Client: What surface of the target does this minibinder cover?

Consultant: It lies across a sheet of the DUF4362 domain-containing protein from Bacillaceae, where tyrosines sit among charged side chains, and reaches the neighbouring loops.

Client: Here is the target: MKIQYKKYALPIVSLALFTLIGCANNEKNNNKNETYTFEASKKRGDIIENNDKIYNIEKLDTFVENYNSNKDDSVRITKFNNKNEPIIIDLTVKKEKGSTSIYYDVDYTKTSEKHNENKDIQYSNNTCQKIQKDTGDNKVTYKLECPDTINLITAPK

And the 86-residue starting design: MSKLEKIKKIAEELGFDALLLYGNKLLVRFPNKPGTSISFYEKEDGEIFAPSKSQVKNAYILFKKLGLEKFNAEKMRIFFKEMLKE

The predicted pose of the binder on its target:
Amino acid sequence: MKIQYKKYALPIVSLALFTLIGCANNEKNNNKNETYTFEASKKRGDIIENNDKIYNIEKLDTFVENYNSNKDDSVRITKFNNKNEPIIIDLTVKKEKGSTSIYYDVDYTKTSEKHNENKDIQYSNNTCQKIQKDTGDNKVTYKLECPDTINLITAPK
Amino acid sequence: MSKLEKIKKIAEELGFDALLLYGNKLLVRFPNKPGTSISFYEKEDGEIFAPSKSQVKNAYILFKKLGLEKFNAEKMRIFFKEMLKE
Repeated sequence: MKIQYKKYALPIVSLALFTLIGCANNEKNNNKNETYTFEASKKRGDIIENNDKIYNIEKLDTFVENYNSNKDDSVRITKFNNKNEPIIIDLTVKKEKGSTSIYYDVDYTKTSEKHNENKDIQYSNNTCQKIQKDTGDNKVTYKLECPDTINLITAPK
Repeated sequence: MSKLEKIKKIAEELGFDALLLYGNKLLVRFPNKPGTSISFYEKEDGEIFAPSKSQVKNAYILFKKLGLEKFNAEKMRIFFKEMLKE
């Protein structure tokens, strides 16, 4: 059911979306259905990469700090292509007895572009052992260490 | 109760740890294999995506064999019982 489109007609779309809150229940994902537009993702507080611009990157800093402190956390990184189609990356750090794991999930179902190394065009998952922020002279790279290294986001300083 | 909430309950009854996240994703962690997980996403049409082959290939194979894109509680229970076998 596409309830949010019925009553929040276009002019109050952002306000209605916000006020239609299933009231604030720890709702970092006040996501009504299936729409992962840039505005909706930004309103939910996703970390966003859209072309050259990155939004909410401080949430990734917090995630790294929580990982290093053995604290649970989860973040969503939404990367938009030039057709405004998202790839959605979920990172979840969860403390376990004796260790802390980073669960890395990618949802490719909302992009029309093919990712040959991800032939499962639906999603992939992995478990990773470390996330770190590499600060260079002119840029910062957030790296995720799974069996291989994954560059999550590179941002200018 | 959503399909992912039903799956969560079944997984928990069988000893898995399951987290419903973002409203449309269920992360299920294996009790007997630290760091091993599968994730379920609900499609817009109400079916469930098969879990990725990336980490647990046998989960994908069994999910498809049981036809679990259409939720069925008894088959989902069979799925999780088989996943507990080493």

Consultant: All structures and binding outcomes here are computed, with no experiments behind them. Each variant is compared with the working design, the best so far.

Client: What about L19K, in the binder's first strand?

Consultant: L19 rests against target K94. The mutation is predicted to weaken binding sharply. No reliable pose emerges, perhaps because the two lysines repel.

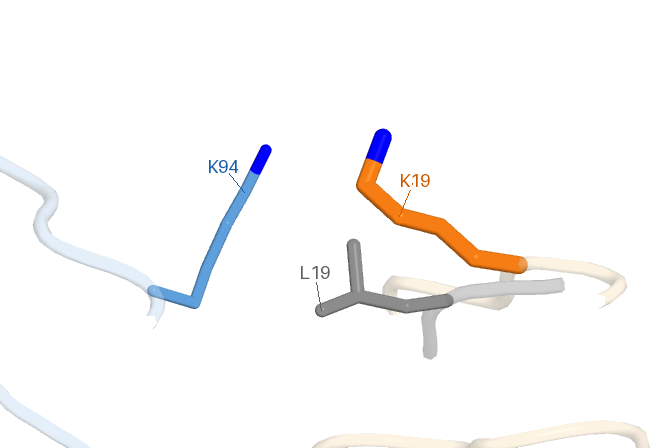
L19K beside target K94, with the old side chain gray, the new one orange and target residues blue. Throughout, dashed lines are the polar contacts of just the one model drawn; only those that persist from model to model count as bonds in the text.

Client: And R29E, in the second strand?

Consultant: R29 contacts target Y103 and the like-charged K94, and forms a salt bridge with E96. Glutamate is expected to hurt badly. The placement becomes uncertain, plausibly because attraction to E96 turns into repulsion.

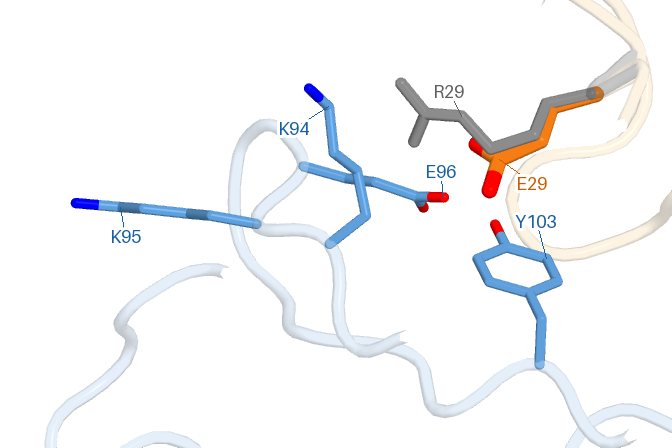
R29E overlaid on the earlier pose, near target K94, E96 and Y103.

Client: What does the loop mutation E44R do?

Consultant: E44 only grazes target E34. Arginine is predicted to be strongly deleterious, leaving no dependable pose. That faint contact doesn't explain so large a loss.

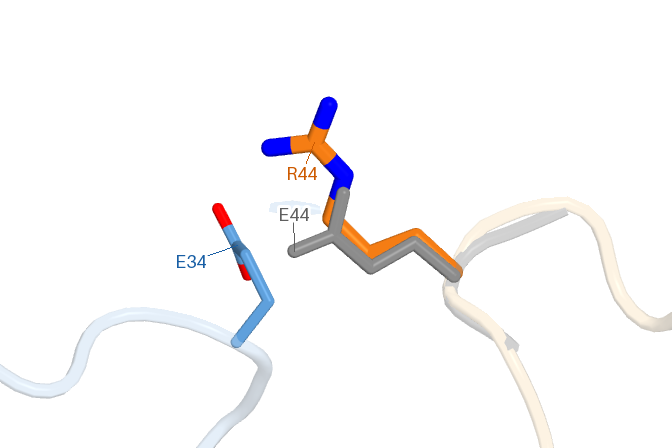
E44R overlaid on the earlier pose, near target E34.

Client: How about D17Y with A50L?

Consultant: D17, in the first strand, brushes target K94, while loop residue A50 has no lasting partner. The pair is expected to hurt. The binder has no clear placement, and neither mutation can be singled out.

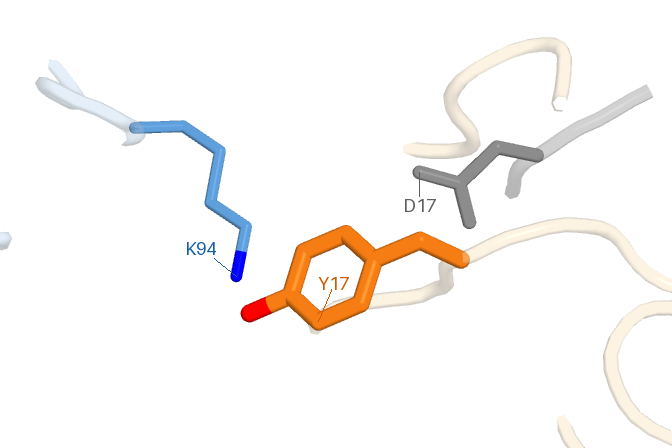
D17Y beside target K94.

Client: What happens with Y22A?

Consultant: From its loop, Y22 hydrogen-bonds to the backbone of target V75 and lies against R76 and D90. Alanine is predicted to weaken binding greatly. No convincing pose remains, probably because a methyl group cannot replace the ring's packing.

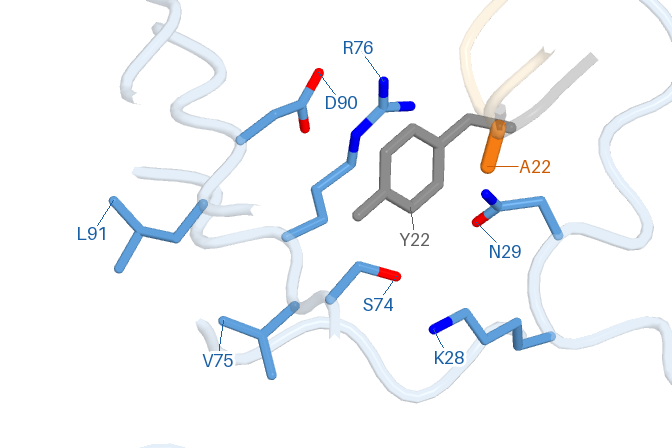
Y22A overlaid on the earlier pose, near target V75, R76 and D90.

Client: And A50W?

Consultant: A50 makes no consistent target contact. Tryptophan is expected to hurt severely, and the docking is uncertain. Contacts offer no explanation, though the loop may lack room for such bulk.

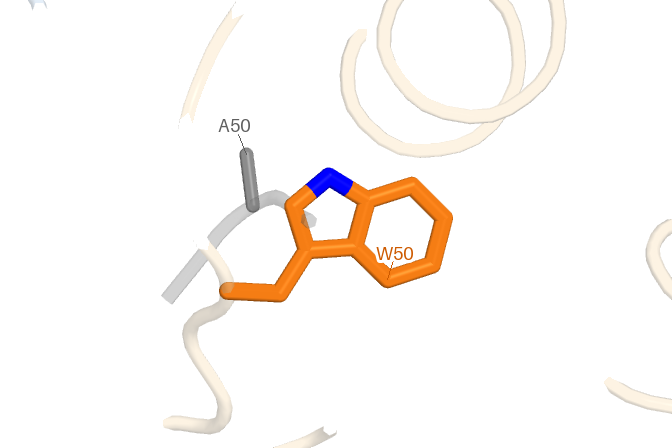
A50W, with no target residue close enough to draw.

Client: What about Y22D?

Consultant: This replaces the ring beside target V75, R76 and D90, and is predicted to be highly deleterious. No trustworthy pose results. Aspartate could pair with R76, but presumably loses packing and risks repelling D90.

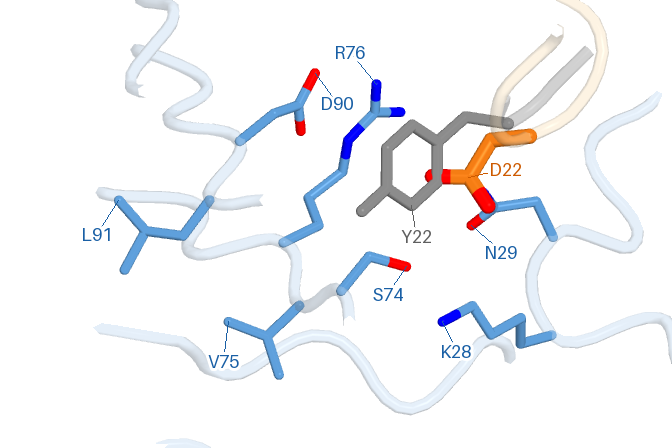
Y22D overlaid on the earlier pose, near target V75, R76 and D90.

Client: And Y22I together with S37V?

Consultant: Y22 occupies that same patch. S37, in the third strand, touches target Y103 and makes a backbone hydrogen bond to N125. The pair is predicted to weaken binding sharply, with no settled pose. Losing the ring may contribute, but the effects aren't separated.

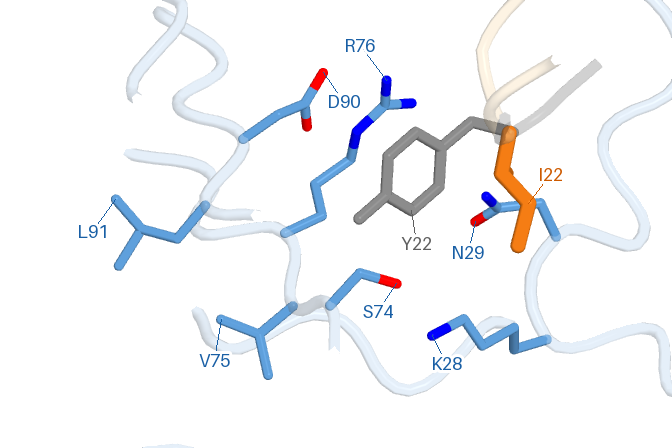
Y22I overlaid on the earlier pose, near target V75, R76 and D90.

Client: How does R29F fare?

Consultant: R29 pairs with target E96 while lying against K94 and Y103. Phenylalanine is predicted to strengthen binding greatly, and joins the working design. It keeps the K94 and Y103 contacts, probably offering a flat nonpolar face without repelling the lysine. Binder D17 gains a salt bridge to K94, P34 meets E96, and the G35 backbone bonds to Y103, although F49 leaves target Q122.

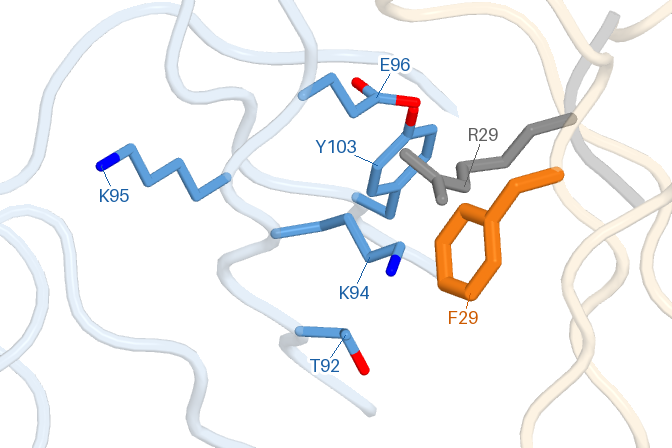
R29F among target K94, E96 and Y103.

Client: What about Y22S with F29R?

Consultant: Y22 now touches target R44, R76 and D90 and bonds to the V75 and R76 backbone, while F29 covers K94 and Y103. This variant is expected to hurt badly. It has no reliable pose, plausibly because it undoes the previous gain and removes another ring.

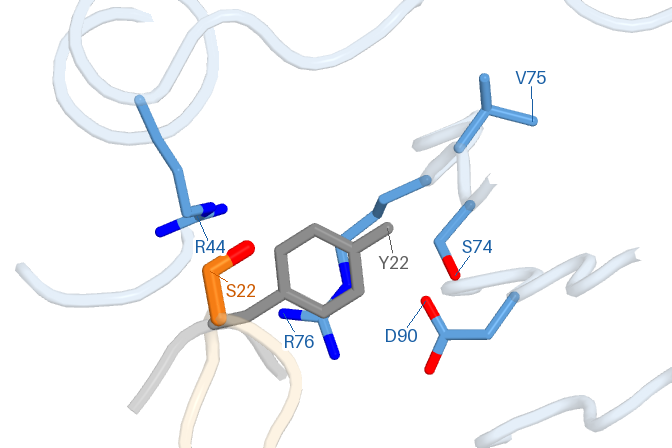
Y22S overlaid on the earlier pose, near target R44, V75, R76 and D90.

Client: And N24R with Y41M?

Consultant: N24, in the second strand, hydrogen-bonds to target Y36, and Y41, in the third, leans on target Y123. The combination is predicted to be deleterious. Both replacements keep those partners and reach target D107, arginine through a salt bridge. However, binder K25 loses its bridge to D105, and L27 its contact with Y103, which may outweigh the additions.

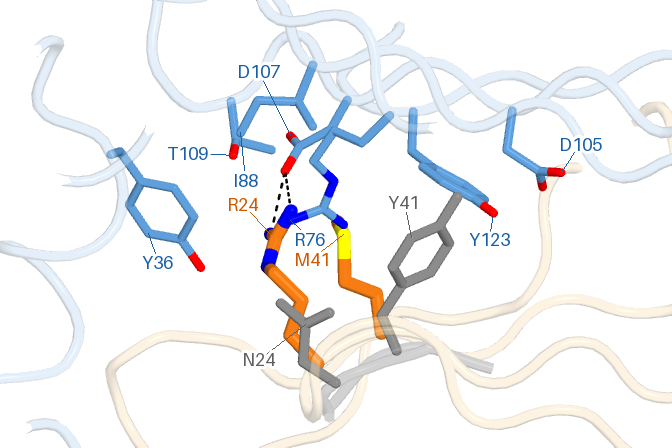
N24R and Y41M near target Y36, D107 and Y123.

Client: What does S39K do?

Consultant: S39, in the third strand, hydrogen-bonds to target D105. Lysine is predicted to weaken binding. It forms a salt bridge with D105 and touches Y103 and N125, but the binder shifts, suggesting that the longer side chain fits poorly despite its complementary charge.

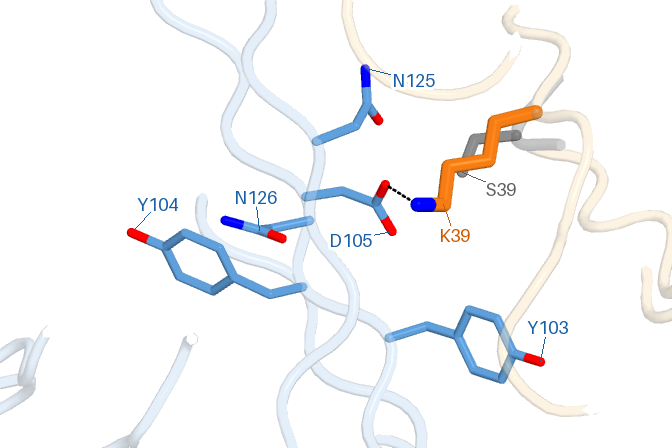
S39K near target Y103, D105 and N125.

Client: How about Y22L with Y41K?

Consultant: Y22 sits on the patch around target R76, and Y41 against target Y123. Together the mutations are expected to hurt severely. Binder K41 keeps Y123 and pairs with target D107, but L22 hardly reaches R76, the pose moves, and binder K25 loses its packing against D90. The added salt bridge apparently cannot compensate.

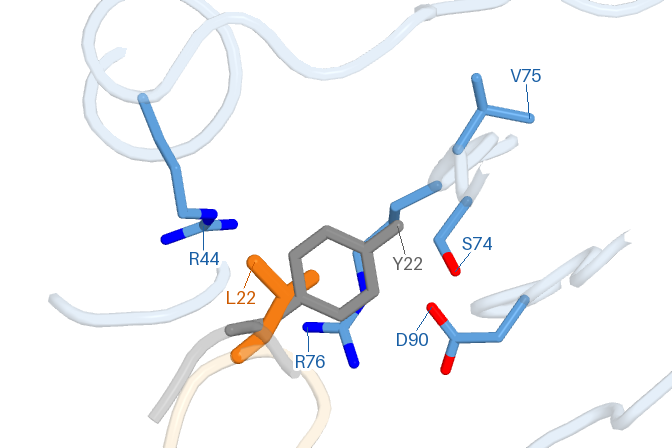
Y22L near target R44, V75, R76 and D90.

Client: And N24D?

Consultant: N24 hydrogen-bonds to target Y36. Aspartate is predicted to be beneficial and is carried forward. It keeps that bond and adds a salt bridge to target R76, so the likely advantage is a suitable charge in nearly the same shape. Binder Y22 loses contact with D90, and E44 loses a salt bridge to target K110.

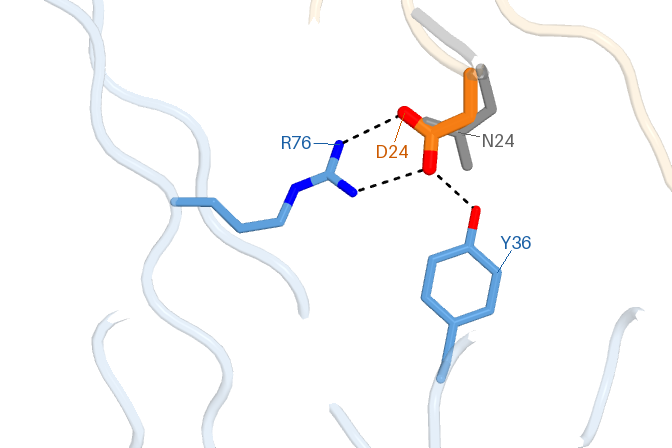
N24D beside target Y36 and R76.

Client: What happens with F29L?

Consultant: F29 lies against target K94 and Y103. Leucine is predicted to weaken binding greatly, with no dependable placement. Being nonpolar seems insufficient here, so the ring's size and flatness probably matter.

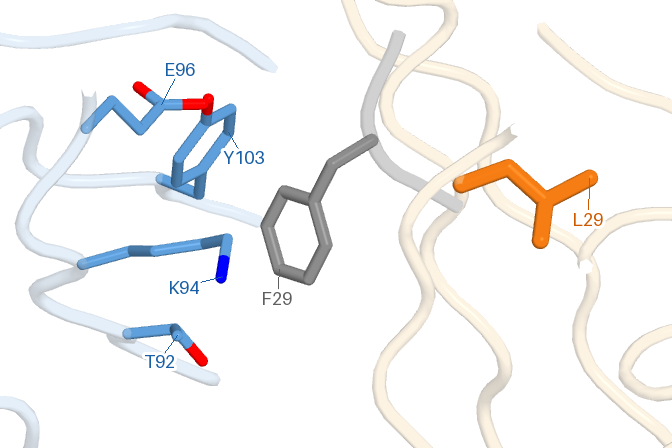
F29L overlaid on the earlier pose, near target K94 and Y103.

Client: What about F49R with A50V?

Consultant: F49, in the fourth strand, contacts target Y123, while A50 has no regular partner. The pair is expected to help, and both enter the working design. R49 keeps the Y123 contact and V50 skims that ring. Binder P51 gains packing against S124, and S37 and Y22 gain hydrogen bonds to N125 and the V75 backbone, respectively. The region may seat better, but neither mutation alone can take the credit.

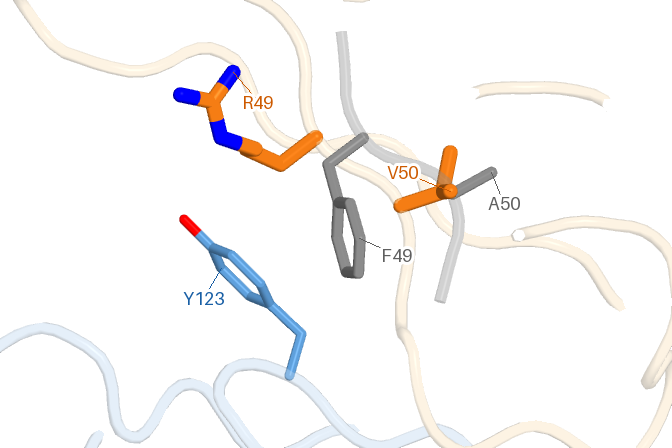
F49R and A50V beside target Y123.

Client: And L19F with Y22I?

Consultant: L19 now lightly touches target S74 and T92, while Y22 rests on R76 and bonds to the V75 and R76 backbone. This variant is predicted to be deleterious. F19 meets target T92 and K94, and I22 meets R44 and R76 without those bonds. The missing ring at 22 may be responsible, though F19 could contribute.

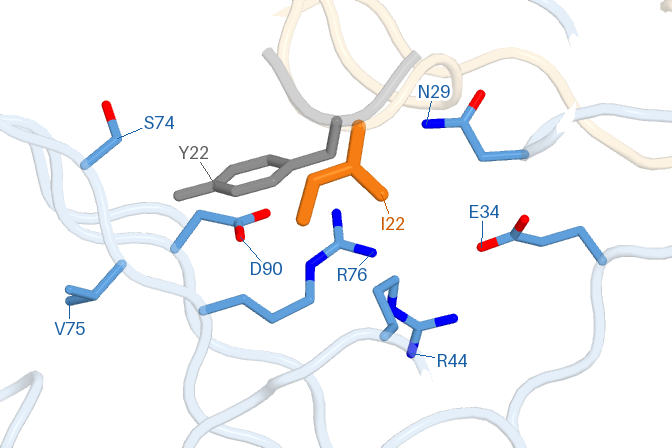
Y22I near target R44, V75 and R76.

Client: How does Y22F fare?

Consultant: Y22 has the same R76 packing and bonds to the target backbone. Phenylalanine is predicted to be neutral, so the working design keeps tyrosine. F22 gives up those bonds but packs against target S74, V75, R76 and D90, while contacts elsewhere rearrange. The ring seems to matter more than its hydroxyl.

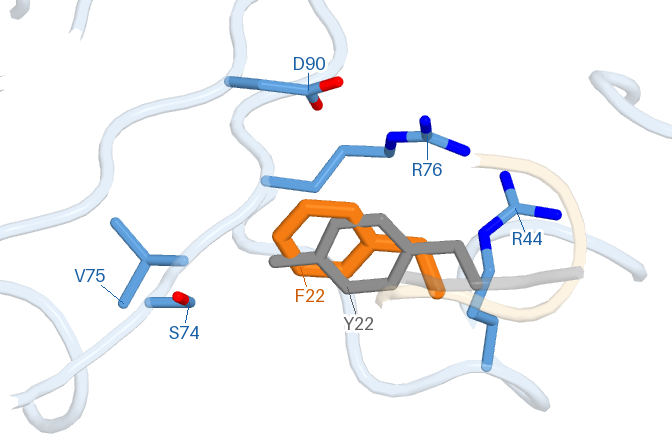
Y22F among target S74, V75, R76 and D90.

Client: Which design comes out best overall?

Consultant: The one carrying N24D, R29F, F49R and A50V, which is predicted to bind far better than the start, with a confidently modelled interface. Its sequence is: MSKLEKIKKIAEELGFDALLLYGDKLLVFFPNKPGTSISFYEKEDGEIRVPSKSQVKNAYILFKKLGLEKFNAEKMRIFFKEMLKE

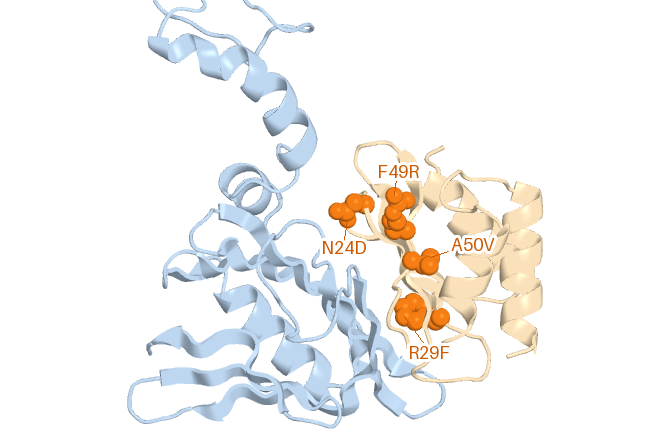
The final complex, with the target pale blue, the binder pale orange, and the N24D, R29F, F49R and A50V side chains as orange spheres.

Client: So what does this target want from a binder?

Consultant: The predictions favor two aromatic anchors: phenylalanine at binder position 29, against target K94 and Y103, and tyrosine or phenylalanine at 22, against target R76. They also favor aspartate at 24 for target Y36 and R76, and a small serine at 39 for target D105. The best design retains binder K25, paired with target D90 and D105, and covers target Y123 with Y41 and R49, the latter supported only in combination with V50.

They disfavor nonaromatic residues at either anchor, lysine at 19 or 39, arginine at 44 and tryptophan at 50. An extra salt bridge looks worthwhile only when the binder stays seated and its main contacts survive.